The surface covered by the binder ran across several strands and an adjoining helix of an Arm DNA-binding domain-containing protein from Alistipes. It offered isoleucines and tyrosines, interspersed with polar and basic side chains. The binder was a 65-residue minibinder that laid two helices against it.

Target sequence: MKRTTFSVVFFCKKTKLTKKGTAPIYARITTSGRSTEIYTQCRIEPEHWNQRLERCMLRDPVSTQINGILATYRTNILAAYG

Starting binder sequence: QELSEAFAERLLRALREYTRALQRLAEEIEEENGGEYVINPSMLIVHSQMLAEIIRELIEEEAEQ

Computed backbone of the complex, before any changes:
């Protein structure tokens, strides 16, 4: 049986930039033309975020860890939907 | 089994409700401490697993109807 579309897109919400210069990363989950945004509890300086690739482009340990966490969110959420 | 639009709304609402309290708390801690909330990476992985469990439970409920 075919399921409706179910997608996960990560984005940096620049409207919530703090004085420390970071903004939160959200996951936008969309299914059946409806969506919601879930805070991943990761933050990044927006100039280091690549929206096309949906990842932090720095190579330091913290940024690498953030990219791994986002990959885990995507995997767990998509697998649960099936 | 196909998922209805009403079920999709219910699913997305449950996911949003789970994360809103955690987001609000993290933002309050950050403001009170004058800095960013430091998150344990293992806790973030646990949060992703909890989201997956919510999705599985709701899908199972819908399949039973």
């Amino acid at each position: 049986m075919k399921r409706t579309t179910f997608s996960v897109v990560f984005f940096c919400k620049k409207t919530k930039l703090t004085k420390k210069g970071t903004a939160p990363i959200y996951a936008r989950i969309t299914t059946s033309g409806r969506s919601t945004e879930i805070y991943t509890q990761c933050r990044i300086e927006p100039e280091h975020w690549n929206q096309r690739l949906e990842r932090c482009m720095l190579r330091d340990p913290v940024s690498t860890q953030i990219n791994g966490i986002l990959a885990t969110y995507r995997t767990n959420i998509l697998a649960a939907y099936g | 089994q196909e998922l209805s639009e009403a079920f999709a709304e219910r699913l997305l609402r449950a996911l949003r409700e789970y994360t809103r309290a955690l987001q609000r708390l993290a933002e309050e801690i950050e403001e009170e401490n004058g800095g960013e909330y430091v998150i344990n990476p293992s806790m973030l992985i646990v949060h992703s697993q909890m989201l997956a469990e919510i999705i599985r439970e709701l899908i199972e409920e819908e399949a039973e109807q």

Nothing here was measured, and every structure and outcome is a computed prediction.

The first variant combined A8I and R16F in the binder's first helix, where Ala8 grazed the target's Thr31 and Ser32, and Arg16 grazed its Thr36. It showed poorer predicted binding than the starting design and could not be placed reliably on the target. Bulky nonpolar groups may have suited this polar patch badly, though neither substitution could be blamed alone.

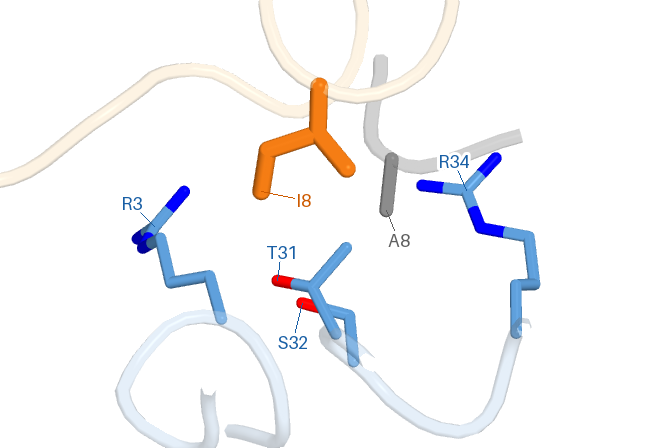
A8I beside target Arg3, Thr31, Ser32 and Arg34, with the old side chain gray, the new one orange and target residues blue. The close-ups each come from a single predicted structure, whose polar contacts are dashed; the text goes by what most predictions agree on, which may be fewer bonds.

L12Q replaced a first-helix leucine that lay against the target's Ile29, Thr31, Arg34, Ser35 and Thr36. Modelled target engagement was comparable to that of the incumbent, the best design so far, and the substitution was not kept. The glutamine hydrogen-bonded to the backbone of Ile29, Arg34 and Thr36 and to both threonine side chains. Those bonds probably just repaid the cost of burying an amide in place of leucine.

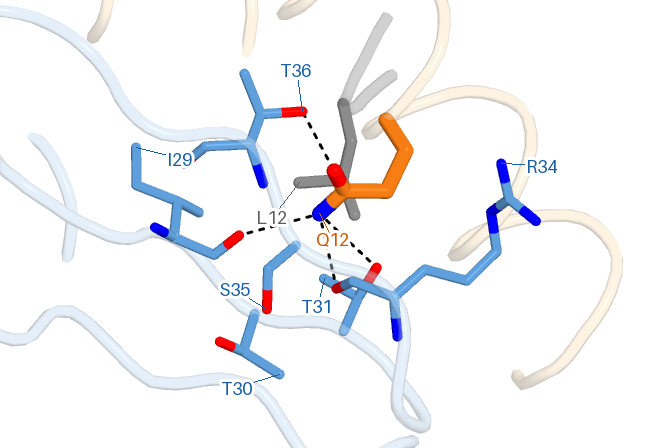
L12Q among target Ile29, Thr31, Arg34, Ser35 and Thr36.

R16L and A52N altered both helices, at the arginine near target Thr36 and an alanine resting on target Asn76. The pair seemed to hurt predicted binding, and no dependable pose emerged. Asparagine may have crowded the alanine's site, but its effect was inseparable from losing the arginine.

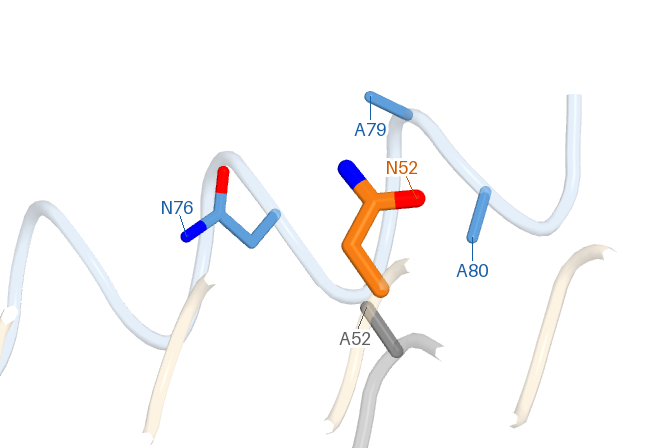
A52N with target Asn76, Ala79 and Ala80.

E9Y changed a first-helix glutamate that lay along the target's Arg34 and formed a salt bridge with it. Computed affinity came out behind the incumbent's, with no well-defined complex. Tyrosine can stack on arginine, but it apparently could not stand in for the negative charge here.

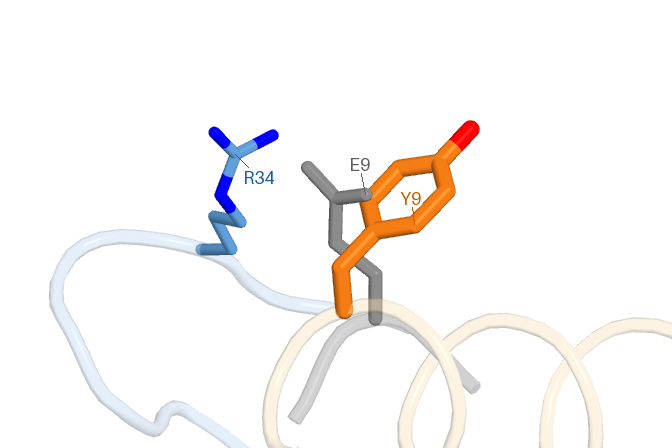
E9Y next to target Arg34.

Q23R and P41R put an arginine in each helix. Binder Gln23 had hydrogen-bonded to target Tyr26 and touched both it and Tyr39, while binder Pro41 met target Gln65. This variant showed weaker predicted binding, and its position was uncertain. Extra positive charge near the target's Lys16 could have been responsible, as could removing a proline from the start of the second helix.

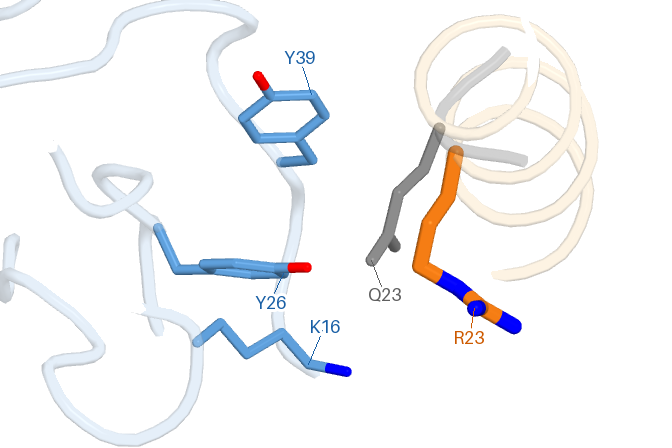
Q23R with target Lys16, Tyr26 and Tyr39.

S48N enlarged a second-helix serine that sat against target Tyr73 and hydrogen-bonded to target Asn76. Modelled engagement was reduced, leaving no trustworthy contacts to inspect. Since asparagine also makes hydrogen bonds, the likely difficulty was its size or geometry where the helices approached closely.

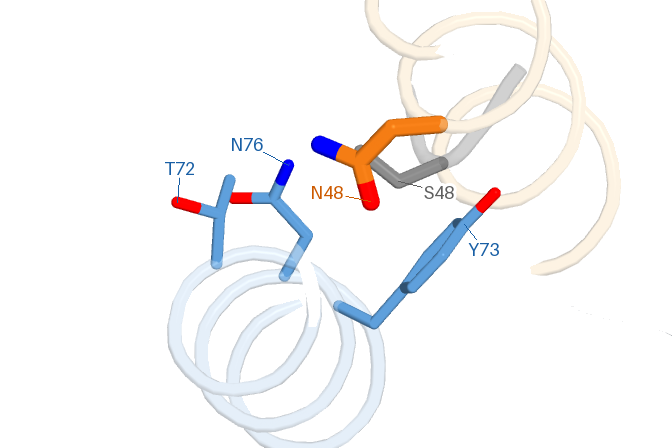
S48N facing target Thr72, Tyr73 and Asn76.

E27Q neutralized a first-helix glutamate that was salt-bridged to the target's Lys16. In the prediction the change appeared to hurt, and the binder found no settled position. Glutamine keeps the shape of glutamate, which pointed toward charge, although it did not establish that this particular bridge was needed.

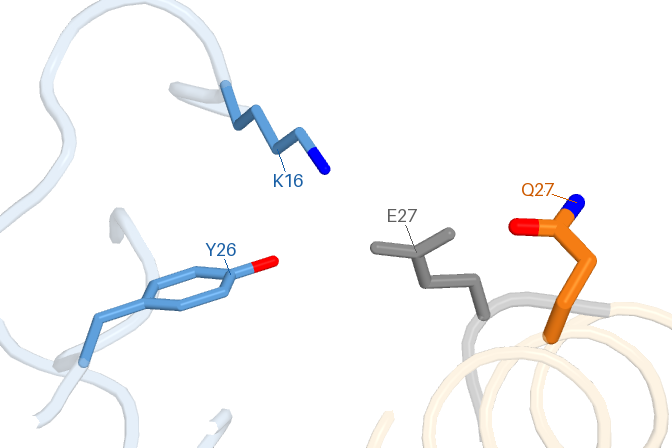
E27Q near target Lys16 and Tyr26.

L15R exchanged a first-helix leucine in contact with target Ile38 for arginine. Expected affinity fell behind the incumbent's, and no convincing complex formed. A long, charged side chain was presumably hard to accommodate among the isoleucines of the target's strands.

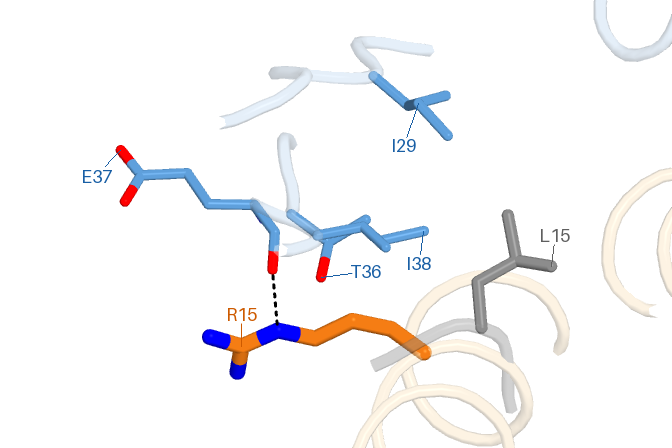
L15R against target Ile29, Thr36, Glu37 and Ile38.

I55V and R56M changed neighbors on the second helix, where Ile55 touched the target's Ile77 and Ala80, and Arg56 also reached that alanine. The variant showed poorer computed binding, without a reliable pose. Valine may have left a gap in the nonpolar packing, though the loss of the arginine's charge could also have mattered.

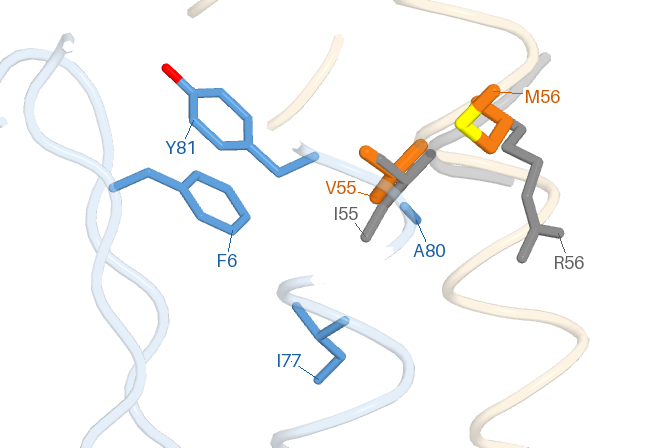
I55V and R56M with target Phe6, Ile77, Ala80 and Tyr81.

L15T and R16N returned to the binder's leucine on target Ile38 and its arginine beside target Thr36. Predicted engagement dropped relative to the incumbent, and the binding geometry was unresolved. Threonine, like arginine before it, may have been too polar for position 15, and both new residues also favor helices less than those they replaced.

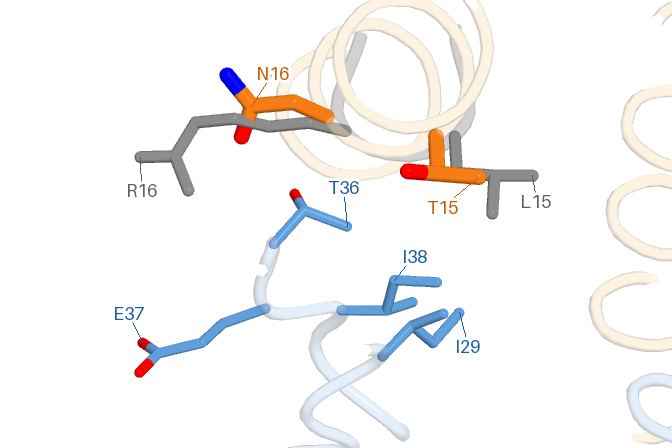
L15T and R16N across from target Ile29, Thr36, Glu37 and Ile38.

E5R and E9L removed both first-helix glutamates that formed salt bridges with the target's Arg34. The changes seemed to harm modelled binding, and no clear placement survived. As with E9Y, the arginine had lost an acidic partner, and this time a positive charge at binder position 5 may have added repulsion.

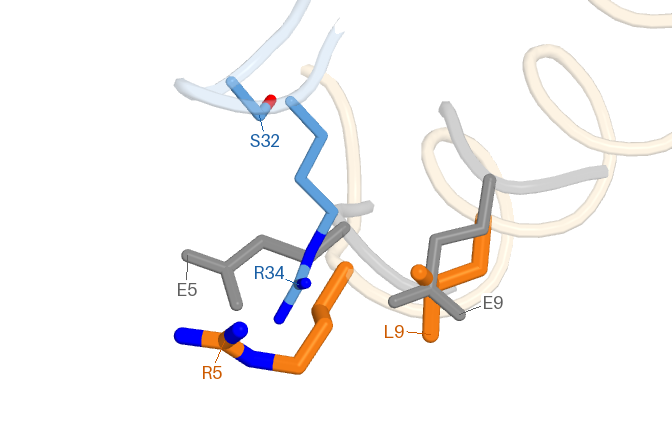
E5R and E9L near target Ser32 and Arg34.

I59H replaced an isoleucine late in the second helix that leaned on target Tyr81. Its predicted affinity trailed the incumbent's, and the pose was too uncertain to read. The more polar imidazole was probably a poorer cover for the tyrosine ring.

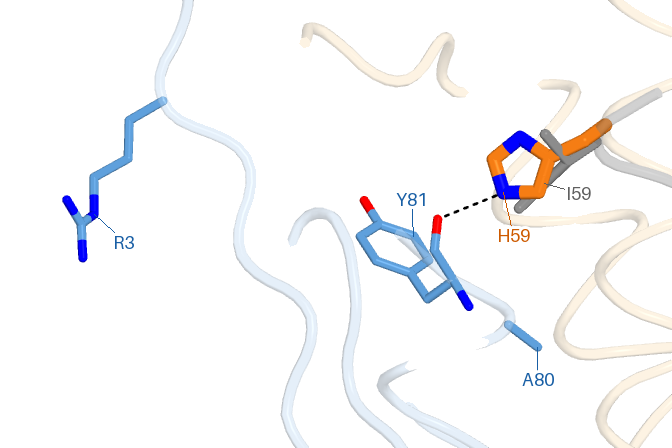
I59H with target Arg3, Ala80 and Tyr81.

A8T and I39T placed threonines at two lightly engaged sites, the alanine near target Thr31 and Ser32, and an isoleucine in the binder's connecting loop that brushed target Gln41. The variant showed essentially unchanged predicted binding, so the starting design remained the incumbent. Binder Thr8 settled against target Ser32 and Arg34, while Thr39 still hardly reached Gln41. Elsewhere, binder Thr19 gained a hydrogen bond to the backbone of target Tyr39, and the bridge to target Lys16 disappeared. Gains and losses may have cancelled.

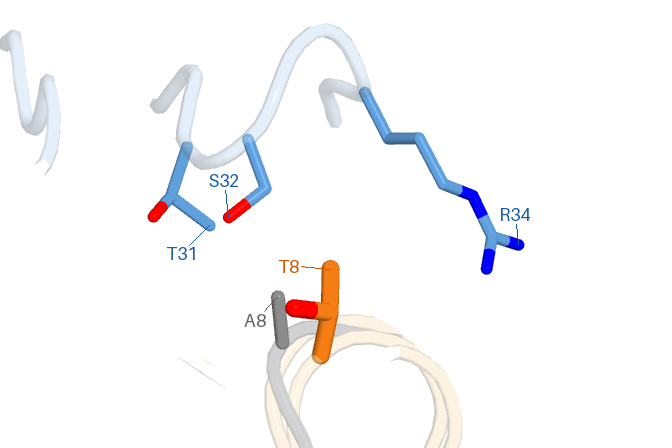
A8T beside target Thr31, Ser32 and Arg34.

L3Y changed a leucine near the binder's amino terminus that rested on target Tyr81. Modelled engagement improved, and this variant became the incumbent. Tyr3 kept the Tyr81 contact and added a backbone hydrogen bond to target Thr4. Farther along, binder Gln23 traded its hydrogen bond with target Tyr26 for one to the backbone of Tyr39, and binder Ala26 and Glu30 gained contact with target Gln41 and Tyr39, respectively. The larger ring may have seated this end better, with small adjustments along the helix.

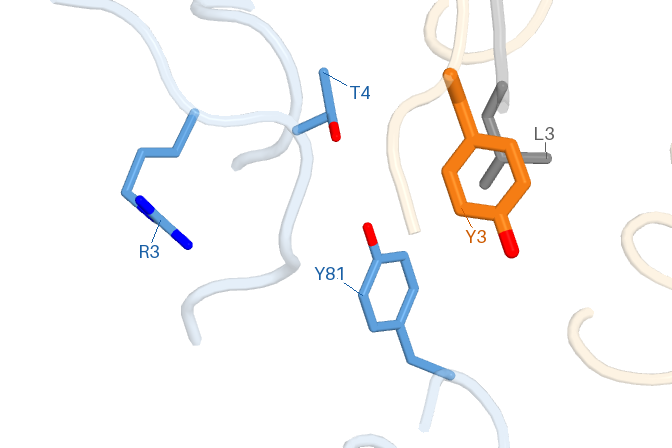
L3Y with target Arg3, Thr4 and Tyr81.

A8S and L44A were made on top of L3Y. In that incumbent, binder Ala8 touched target Thr31, and Leu44 of the second helix lay against target Gln41 and Ile69. The pair seemed to help predicted binding, and both were carried forward. Ser8 hydrogen-bonded to target Ser32, while Ala44 retained the Ile69 contact but lost Gln41, and some contacts elsewhere also lapsed. A small hydroxyl plausibly suited the polar turn, and alanine may have eased crowding, but their contributions were not separated.

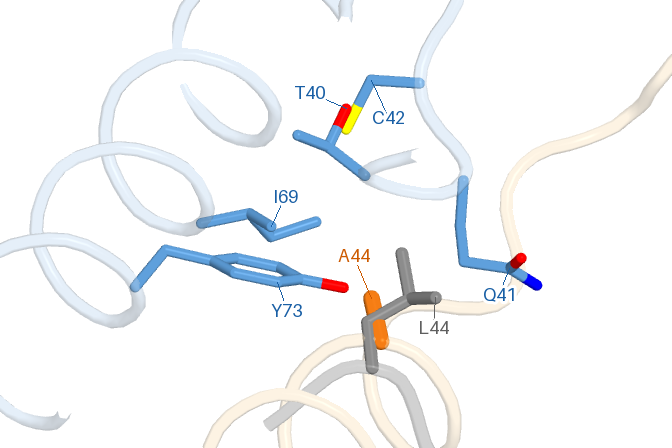
L44A among target Thr40, Gln41, Cys42, Ile69 and Tyr73.

I39L altered the binder's loop isoleucine, which by now lay against target Cys42 and Ile69. Computed affinity came out ahead of the incumbent's, and the substitution was kept. Leucine touched the same residues, so its own partners did not explain the gain. Nearby, however, binder Tyr37 gained a hydrogen bond to the backbone of target Arg43, and binder Ile45 met target Ile69 and Thr72. Moving the side-chain branch may have let the loop settle better. The salt bridges from binder Glu27 and Glu30 to target Lys16 and Arg43 were lost, suggesting that neither was indispensable in this setting.

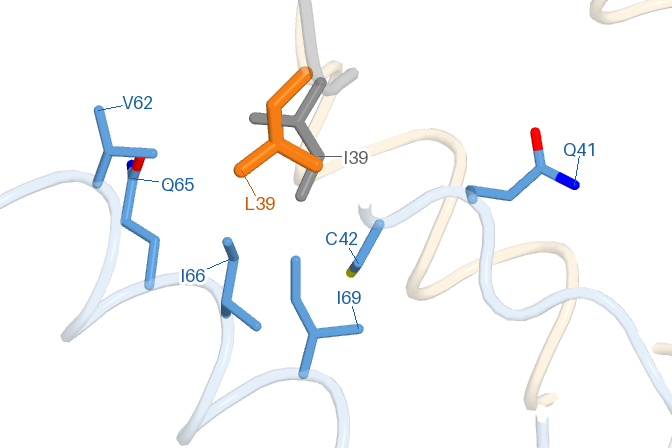
I39L with target Gln41, Cys42, Val62, Gln65, Ile66 and Ile69.

The best design overall carried L3Y, A8S, I39L and L44A. It was predicted to bind far better than the start, with a confidently modelled interface.

Final binder sequence: QEYSEAFSERLLRALREYTRALQRLAEEIEEENGGEYVLNPSMAIVHSQMLAEIIRELIEEEAEQ

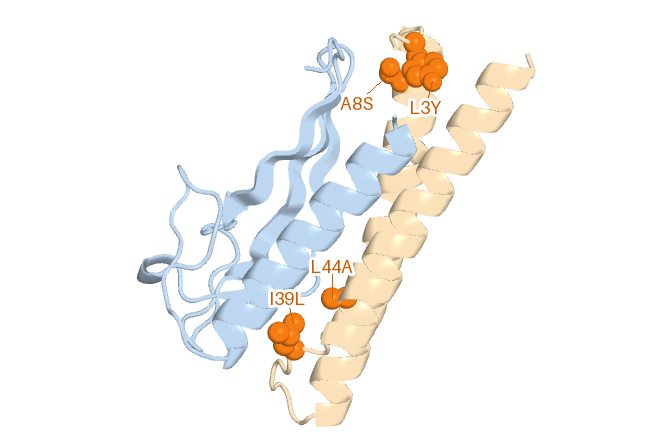
The final complex, with the target pale blue, the binder pale orange and the side chains that differ from the start as orange spheres.

Taken together, the predictions favored a nonpolar binder face, with Leu15 and Leu51 over the target's Ile29, Ile38 and Tyr73, and Ile55 and Ile59 on the patch formed by its Ile77, Ala80 and Tyr81. Tyrosine was preferred to leucine at binder position 3, also beside Tyr81, and leucine to isoleucine at position 39, against target Cys42 and Ile69. Position 12 accepted either leucine or a glutamine whose amide found hydrogen-bond partners.

Around that face, the predictions favored an acid at binder position 9 for target Arg34, a small serine at 48 for target Asn76, and serine at 8 together with alanine at 44. In the final model, binder Arg16, Thr19, Gln23 and Tyr37 added hydrogen bonds along the target's strands and neighboring loop. The changes to avoid were charge at binder position 15, histidine at 59, a larger amide at 48, and loss of the acid at 9 or, for less clear reasons, at 27. Replacing binder Arg16 or Gln23, or shortening Ile55, was also disfavored, though only ever in company with another substitution.